# Redesigning a minibinder against a bacterial DUF4440 protein

The target is a bacterial protein containing a DUF4440 domain, and the sequence used here may cover only that domain.

Target sequence: MEQTIIDLSKNKWDWMRERRLEELSNLFHEKAVFVHMGATFSKNEELDVLKSGSILYKNADIQETSVQIIGSTAILLNKIRLVAVVGGNEVTNPFVVTEVYVLQEDQWKLGSMSFTKLLVP

The site brings together strand residues, including His36, Ala39 to Phe41, Ile55, Val86 and Asn89, the loop residues Met37 and Gly38, and a helical stretch from Glu45 to Ser52. The binder is a 68-residue minibinder that meets this surface mainly through its third helix.

Starting binder: SADELRRLFEESGDPDLLRAFEAAIRSGDDDDVAVFLLELIQFALRNGISPEEEQRLKDAFKEAIANR

This is the structural model for those sequences.
Amino acid sequence: MEQTIIDLSKNKWDWMRERRLEELSNLFHEKAVFVHMGATFSKNEELDVLKSGSILYKNADIQETSVQIIGSTAILLNKIRLVAVVGGNEVTNPFVVTEVYVLQEDQWKLGSMSFTKLLVP
Amino acid sequence: SADELRRLFEESGDPDLLRAFEAAIRSGDDDDVAVFLLELIQFALRNGISPEEEQRLKDAFKEAIANR
Repeated sequence: MEQTIIDLSKNKWDWMRERRLEELSNLFHEKAVFVHMGATFSKNEELDVLKSGSILYKNADIQETSVQIIGSTAILLNKIRLVAVVGGNEVTNPFVVTEVYVLQEDQWKLGSMSFTKLLVP
Repeated sequence: SADELRRLFEESGDPDLLRAFEAAIRSGDDDDVAVFLLELIQFALRNGISPEEEQRLKDAFKEAIANR
């Protein structure tokens, strides 16, 4: 159960890096919301920025992972070091990324992803 | 110029974009720059800003940062 969520999250990071939009669209719940350091994107906006290359996820070095399964909801926290390109600028940041998965028709869908920057390197 | 961009963003009616712009210009910090770029990307998506115009805005922003 927890390992299923961990594996989904690892696949999600690979698909984001590889810009595999169909796989991401299938994983993302239709009502999913994505918080990028204060800016909240819809599912379509998140996919559009990957399609255009306005955001590129170059490398997510996953350092720690925790999972809490609460009924039909799973909350995964990834402590990562992320290399990303935002608006053409490459940046490297330490984050704790919150990923909320909801069980829908026997499939786990990503309902939210939030990037919380760590203030201490 | 920073003044031209400020005017544009004031007229846009997007207070988050304007605040992010001002913070980035004031500090020059990579975090504030990243926040502004994220707000600009979202603004462009929601307002149908062409990729060419978005690039012109990013280039103008880079000049404004360099001259601050």

All structures and binding outcomes here come from computation, and none from experiment. Each mutant is compared with the parent, the best design up to that point, and all changes are in the binder.

## Helix 3 and the strand edge at target Thr40

V33E+I41S+R46H comes out far behind in the prediction. In the parent, binder Val33 only grazes target Asn89, Ile41 rests against target Ser54, and Arg46 both hydrogen-bonds to the target's Thr40 backbone and forms a salt bridge with its Glu45. Histidine is shorter than arginine and usually uncharged, so it probably cannot do both jobs. The mutant has no reliable modelled placement, however, and the three changes cannot be separated.

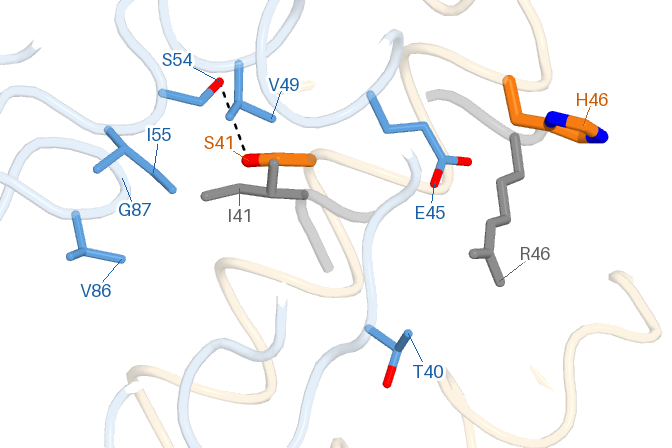
I41S and R46H near target Thr40, Glu45 and Ser54, with old side chains in gray, new ones in orange and target residues in blue. Each close-up shows one of several predicted models, with close polar atoms joined by dashes; the text goes by what most predictions agree on, which may be fewer bonds.

I41S+K58L is predicted to be deleterious. Serine removes most of the nonpolar bulk that binder Ile41 sets against target Ser54, while leucine replaces the helix 4 lysine that lies on target Gly87. Lost packing is a plausible cause, though the docking is again too uncertain to read.

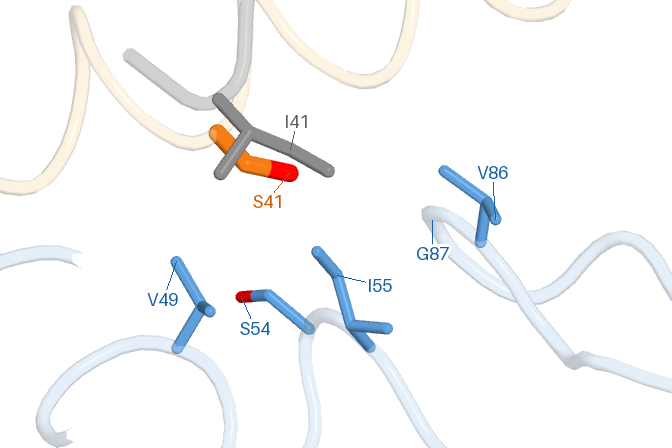
I41S beside target Val49, Ser54 and Ile55.

For V35K+L38M, the prediction is neutral. Binder Lys35 keeps valine's contact with target Met37 and adds a hydrogen bond to its backbone. At binder position 38, methionine retains leucine's partners, target His36 and Val86, and also reaches Met37 and Ile55. Meanwhile, binder Leu37 loses target Asn89. The added contacts bring no net benefit, so the parent stays.

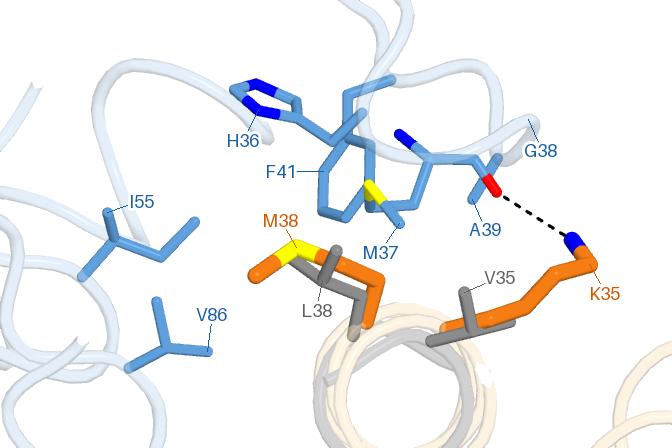
V35K and L38M with target His36, Met37, Ile55 and Val86.

L45S+R46F+K62M falls far behind in the prediction. Binder Leu45 and Arg46 both lie against target Glu45 in the parent, whereas Lys62, on helix 4, has no lasting partner. Serine offers little packing surface, and phenylalanine can supply neither arginine's charge nor its hydrogen bond. Either loss might explain why the model finds no convincing arrangement.

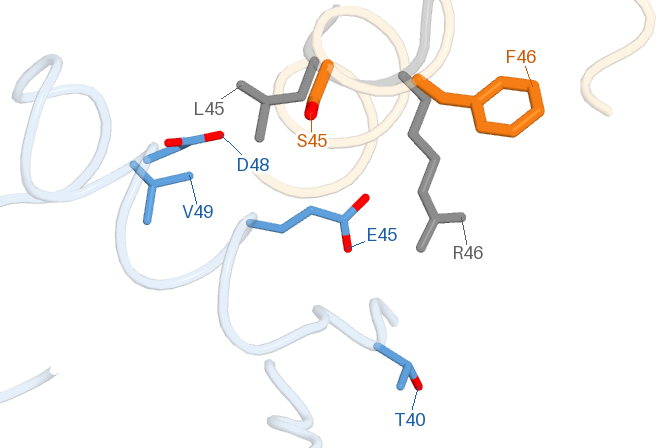
L45S and R46F near target Thr40 and Glu45.

L37Y+L45M is predicted to be neutral and is not kept. Binder Tyr37 sits on target Asn89, as leucine does, and adds a hydrogen bond to it. Binder Met45 spreads from target Glu45 onto Phe41 and Val49. A flexible nonpolar chain appears acceptable here, without any evident advantage.

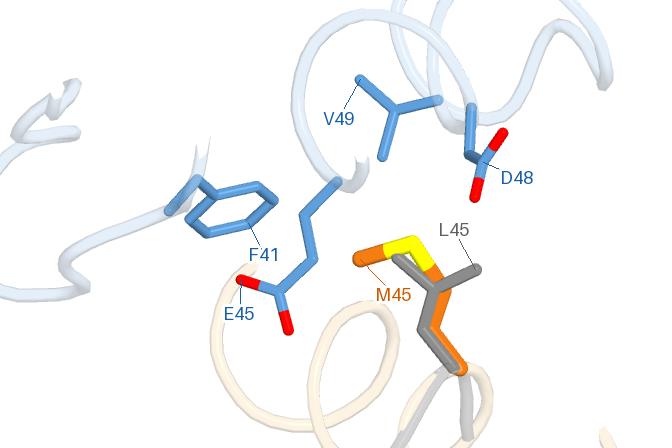
L45M against target Phe41, Glu45 and Val49.

The prediction puts Q42F+L45A far behind. The parent's Gln42 packs against target Phe41 and hydrogen-bonds to target Glu45 and the Thr40 backbone. A phenyl ring cannot make those bonds, and alanine strips away most of binder Leu45's packing surface. These explanations remain tentative because the mutant has no dependable pose.

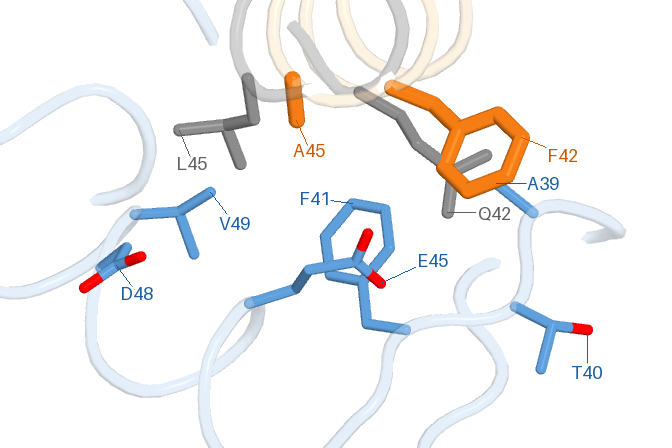
Q42F and L45A beside target Thr40, Phe41 and Glu45.

I41F+Q42N is also predicted to be strongly deleterious, with no trustworthy placement. Asparagine keeps the amide of binder Gln42 but is one carbon shorter, perhaps too short to reach the target's Thr40 backbone. Phenylalanine may also be too bulky for the space binder Ile41 occupies beside target Ser54.

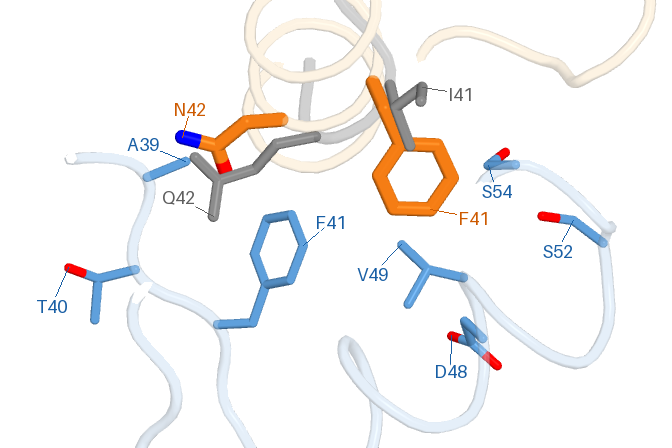
I41F and Q42N near target Thr40, Phe41 and Ser54.

E39Y+Q42R comes out far ahead in the prediction and becomes the parent. Binder Glu39 hardly meets target Ala39, but tyrosine lays its ring there and hydrogen-bonds to the backbone of target Gly38. Binder Arg42 preserves glutamine's bond to the target's Thr40 backbone and its packing on Phe41, while giving up the bond to Glu45. Covering the small target residues with a ring may be the gain, although neither change is tested alone.

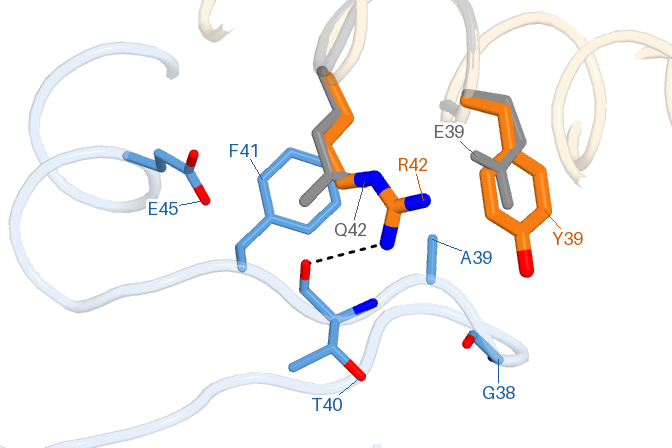
E39Y and Q42R along target Gly38, Ala39, Thr40 and Phe41.

Y39Q+L45Y is predicted to be deleterious. Binder Gln39 only brushes target Gly38 and Ala39, losing both the ring packing and the hydrogen bond. Binder Tyr45 keeps leucine's contact with target Glu45 and extends to Asp48. The result fits a useful role for the ring at position 39, but the bulkier residue at 45 may share the cost.

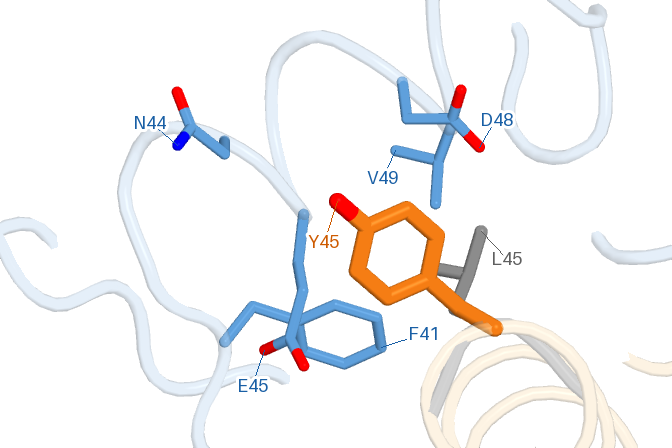
L45Y beside target Glu45 and Asp48.

With D31Q+R42V, the prediction is strongly deleterious. Binder Asp31, early in helix 3, forms a salt bridge with target Lys117; glutamine trades this for hydrogen bonds to Lys117 and Asn93. Binder Val42 still touches target Phe41 but cannot bond to the Thr40 backbone. Binder Ala34 gains contact with target Val91, which apparently does not make up for the lost charge pair and backbone bond.

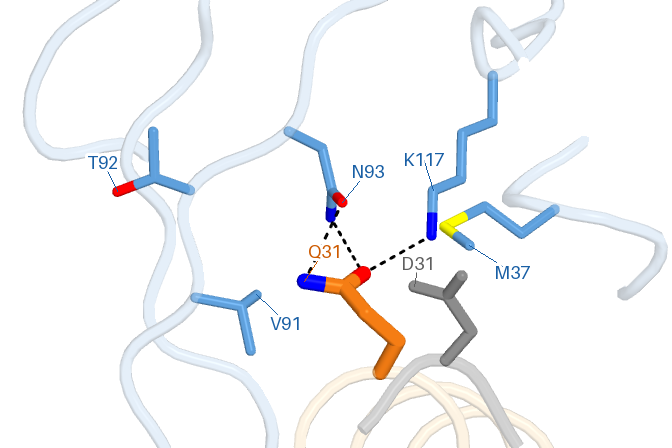
D31Q near target Asn93 and Lys117.

R42P+R46N lands far behind in the prediction. Both binder arginines' bonds to the target's Thr40 backbone disappear. Pro42 retains contact with target Phe41, while Asn46 scarcely reaches target Glu45 and forms no salt bridge. Elsewhere, binder Asp31, Leu37 and Ile41 lose packing as Asp30, Ala34 and Tyr39 gain contacts. This suggests a shifted helix, possibly because proline disrupts helical hydrogen bonding.

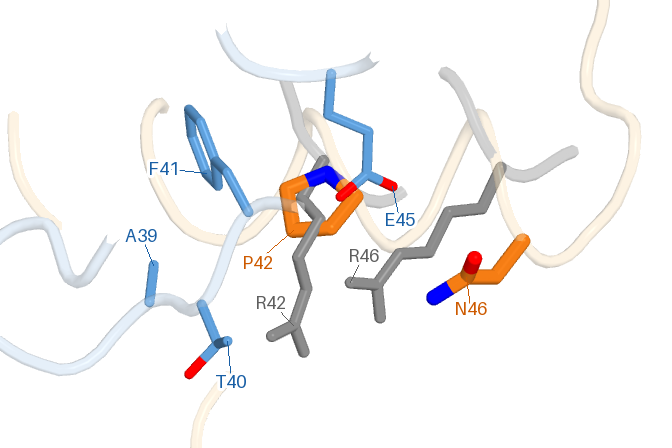
R42P and R46N facing target Thr40, Phe41 and Glu45.

## The patch around target Met37 and Val86

A34E+L38Y is predicted to be beneficial and is carried forward. Binder Ala34 barely reaches target Val86, whereas glutamate runs along target Met37 and Val91 and hydrogen-bonds to Asn93. Binder Tyr38 adds target Met37 and Ile55 to leucine's contacts with His36 and Val86. Binder Ile41 and Leu45 also pick up target Phe41 and Val49, respectively. Methionine at 38 reaches the same partners in a neutral mutant, so the benefit may lie in the ring's fit, in Glu34, or in both.

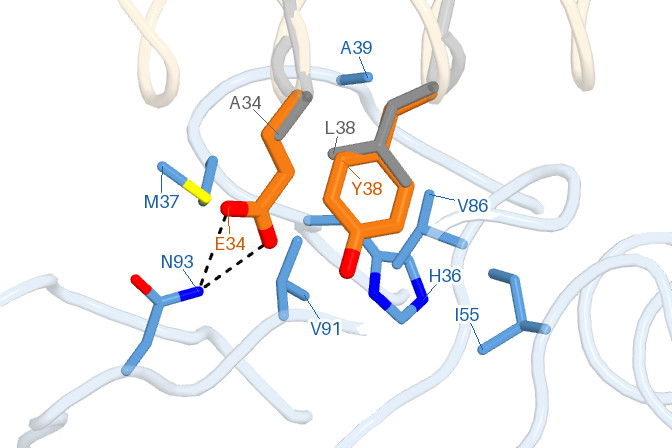
A34E and L38Y among target His36, Met37, Ile55, Val86, Val91 and Asn93.

L37K+L45Q comes out far behind in the prediction. In this parent, binder Leu37 packs against target Val86 and Asn89, and Leu45 against target Phe41, Glu45 and Val49. Lysine makes only glancing contact with the first group, and glutamine keeps just Val49 from the second. Binder Ile41 gains target Val49, but these largely nonpolar surfaces seem poorly served by charged or amide side chains.

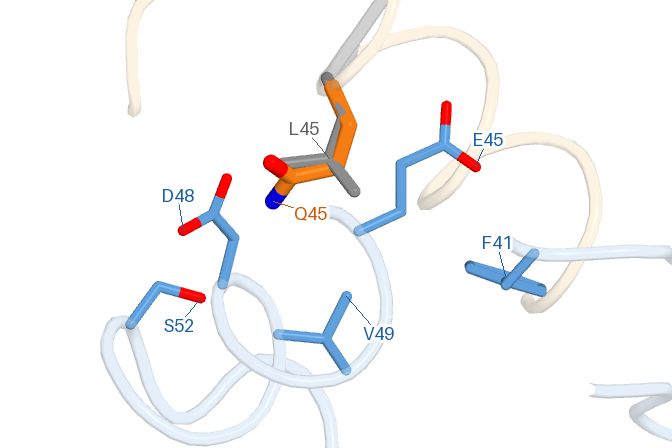
L45Q near target Phe41, Glu45 and Val49.

## Helix 4 and the flanks of helix 3

V35I+K58V+K62F comes out ahead in the prediction and takes over as parent. Binder Ile35 keeps valine's packing on target Met37. On helix 4, Val58 largely gives up lysine's contact with target Gly87, while Phe62 settles against target Asn89, where lysine has no steady contact. Binder Glu54 gains a hydrogen bond to target Ser54, and binder Ile41 exchanges target Phe41 for Val86. A better-seated helix 4 is a reasonable inference, with the credit unresolved among the changes.

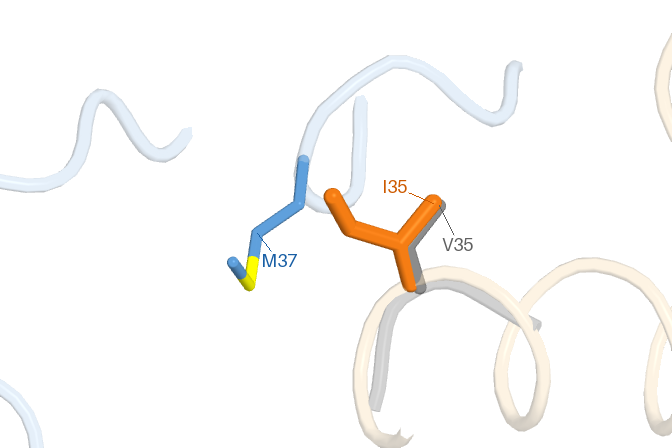
V35I against target Met37.

L37Q+L45Y is predicted to be deleterious. Binder Gln37 stays on target Val86 and bonds to its backbone, but loses Asn89. Binder Tyr45 touches target Glu45 and Asp48, leaving the Phe41 and Val49 that leucine covers. Although binder Tyr38 gains target Phe41, Ile41 loses target Val86 and Arg46 loses its bond to the target's Thr40 backbone. Both mutants with Tyr45 trail their parents, suggesting that this ring fits poorly.

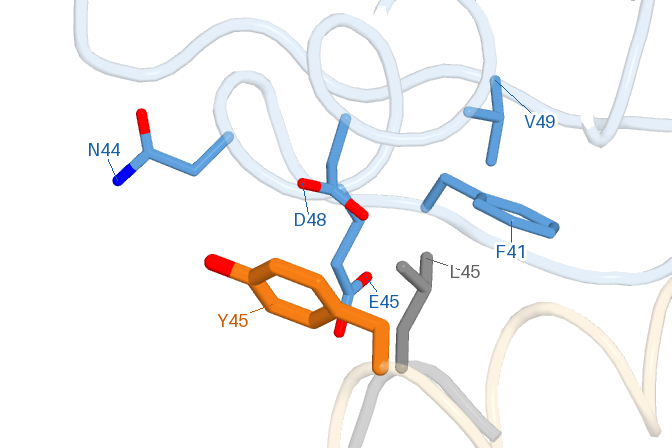
L45Y with target Phe41, Glu45, Asp48 and Val49.

The prediction for L37I+Y39F+F62Y is neutral, so the parent is retained. Binder Ile37 keeps target Val86 but loses Asn89, while Tyr62 adds a hydrogen bond to phenylalanine's packing on that asparagine. Binder Phe39 covers target Gly38 and Ala39 without tyrosine's hydrogen bond, and Ile41 moves from target Val86 back to Phe41. The ring at 39 may therefore matter more than its hydroxyl, unless the other changes mask a loss.

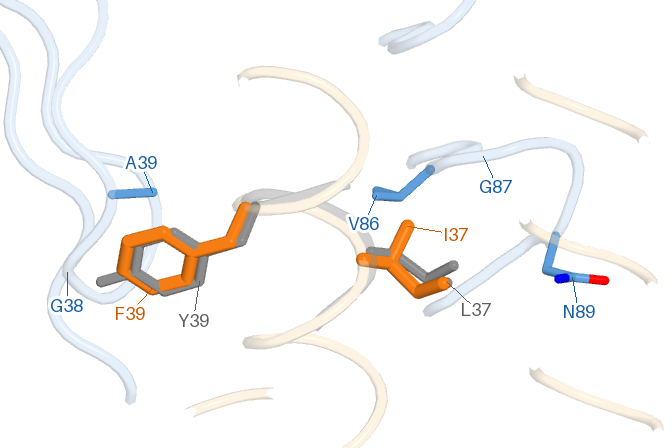
L37I and Y39F beside target Gly38, Ala39, Val86 and Asn89.

R46K+F62Y comes out behind in the prediction. Binder Lys46 preserves the salt bridge with target Glu45 but loses arginine's packing there and its bond to the Thr40 backbone. Binder Tyr62 again bonds to target Asn89, while Leu37 loses that residue and Ile41 gains target Phe41. Since F62Y also appears in a neutral mutant, lysine is the likelier liability: charge alone does not seem to replace arginine's broad guanidinium group.

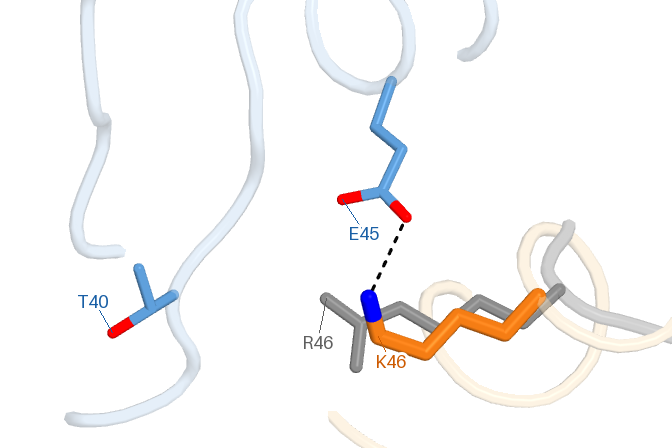
R46K near target Thr40 and Glu45.

## The complete interface

The best design carries A34E+V35I+L38Y+E39Y+Q42R+K58V+K62F. It comes out far ahead of the start in the prediction, with a confidently modelled interface.

Final binder: SADELRRLFEESGDPDLLRAFEAAIRSGDDDDVEIFLYYLIRFALRNGISPEEEQRLVDAFFEAIANR

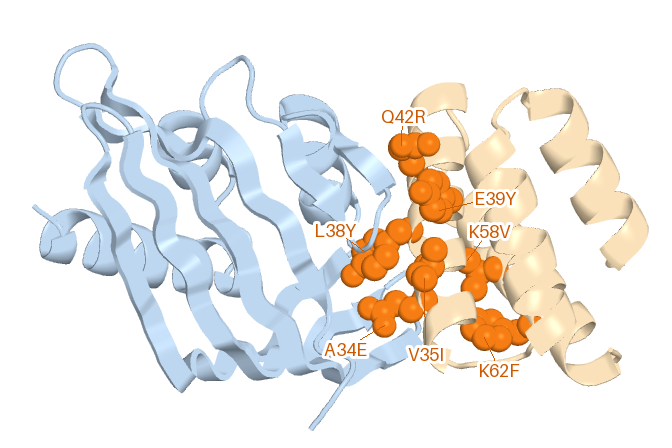
The final complex, with the target in pale blue, the binder in pale orange and side chains that differ from the start as orange spheres.

The predictions favor long hydrogen-bond donors at binder positions 42 and 46, both reaching the target's Thr40 backbone. Arginine serves at both, and at 46 it also pairs with target Glu45. Every mutant that puts a shorter or nonpolar residue at either position falls behind.

Around these anchors, they favor an aromatic ring at binder 39 over target Gly38 and Ala39, and tyrosine at 38 against target His36, Met37, Ile55 and Val86. Medium-sized nonpolar residues suit binder 41 and 45, with leucine or methionine at 45 covering target Phe41 and Val49. Binder 37 accepts leucine, isoleucine or tyrosine. At the edges, the favored design places Asp31 against target Lys117, Glu34 against target Asn93, Ile35 on target Met37 and a ring at 62 on target Asn89.

The predictions argue against proline at binder 42, lysine at 46, lysine or glutamine at 37, serine or phenylalanine at 41, and small, polar or aromatic residues at 45. All of these appear alongside other changes, so the individual preferences remain inferences.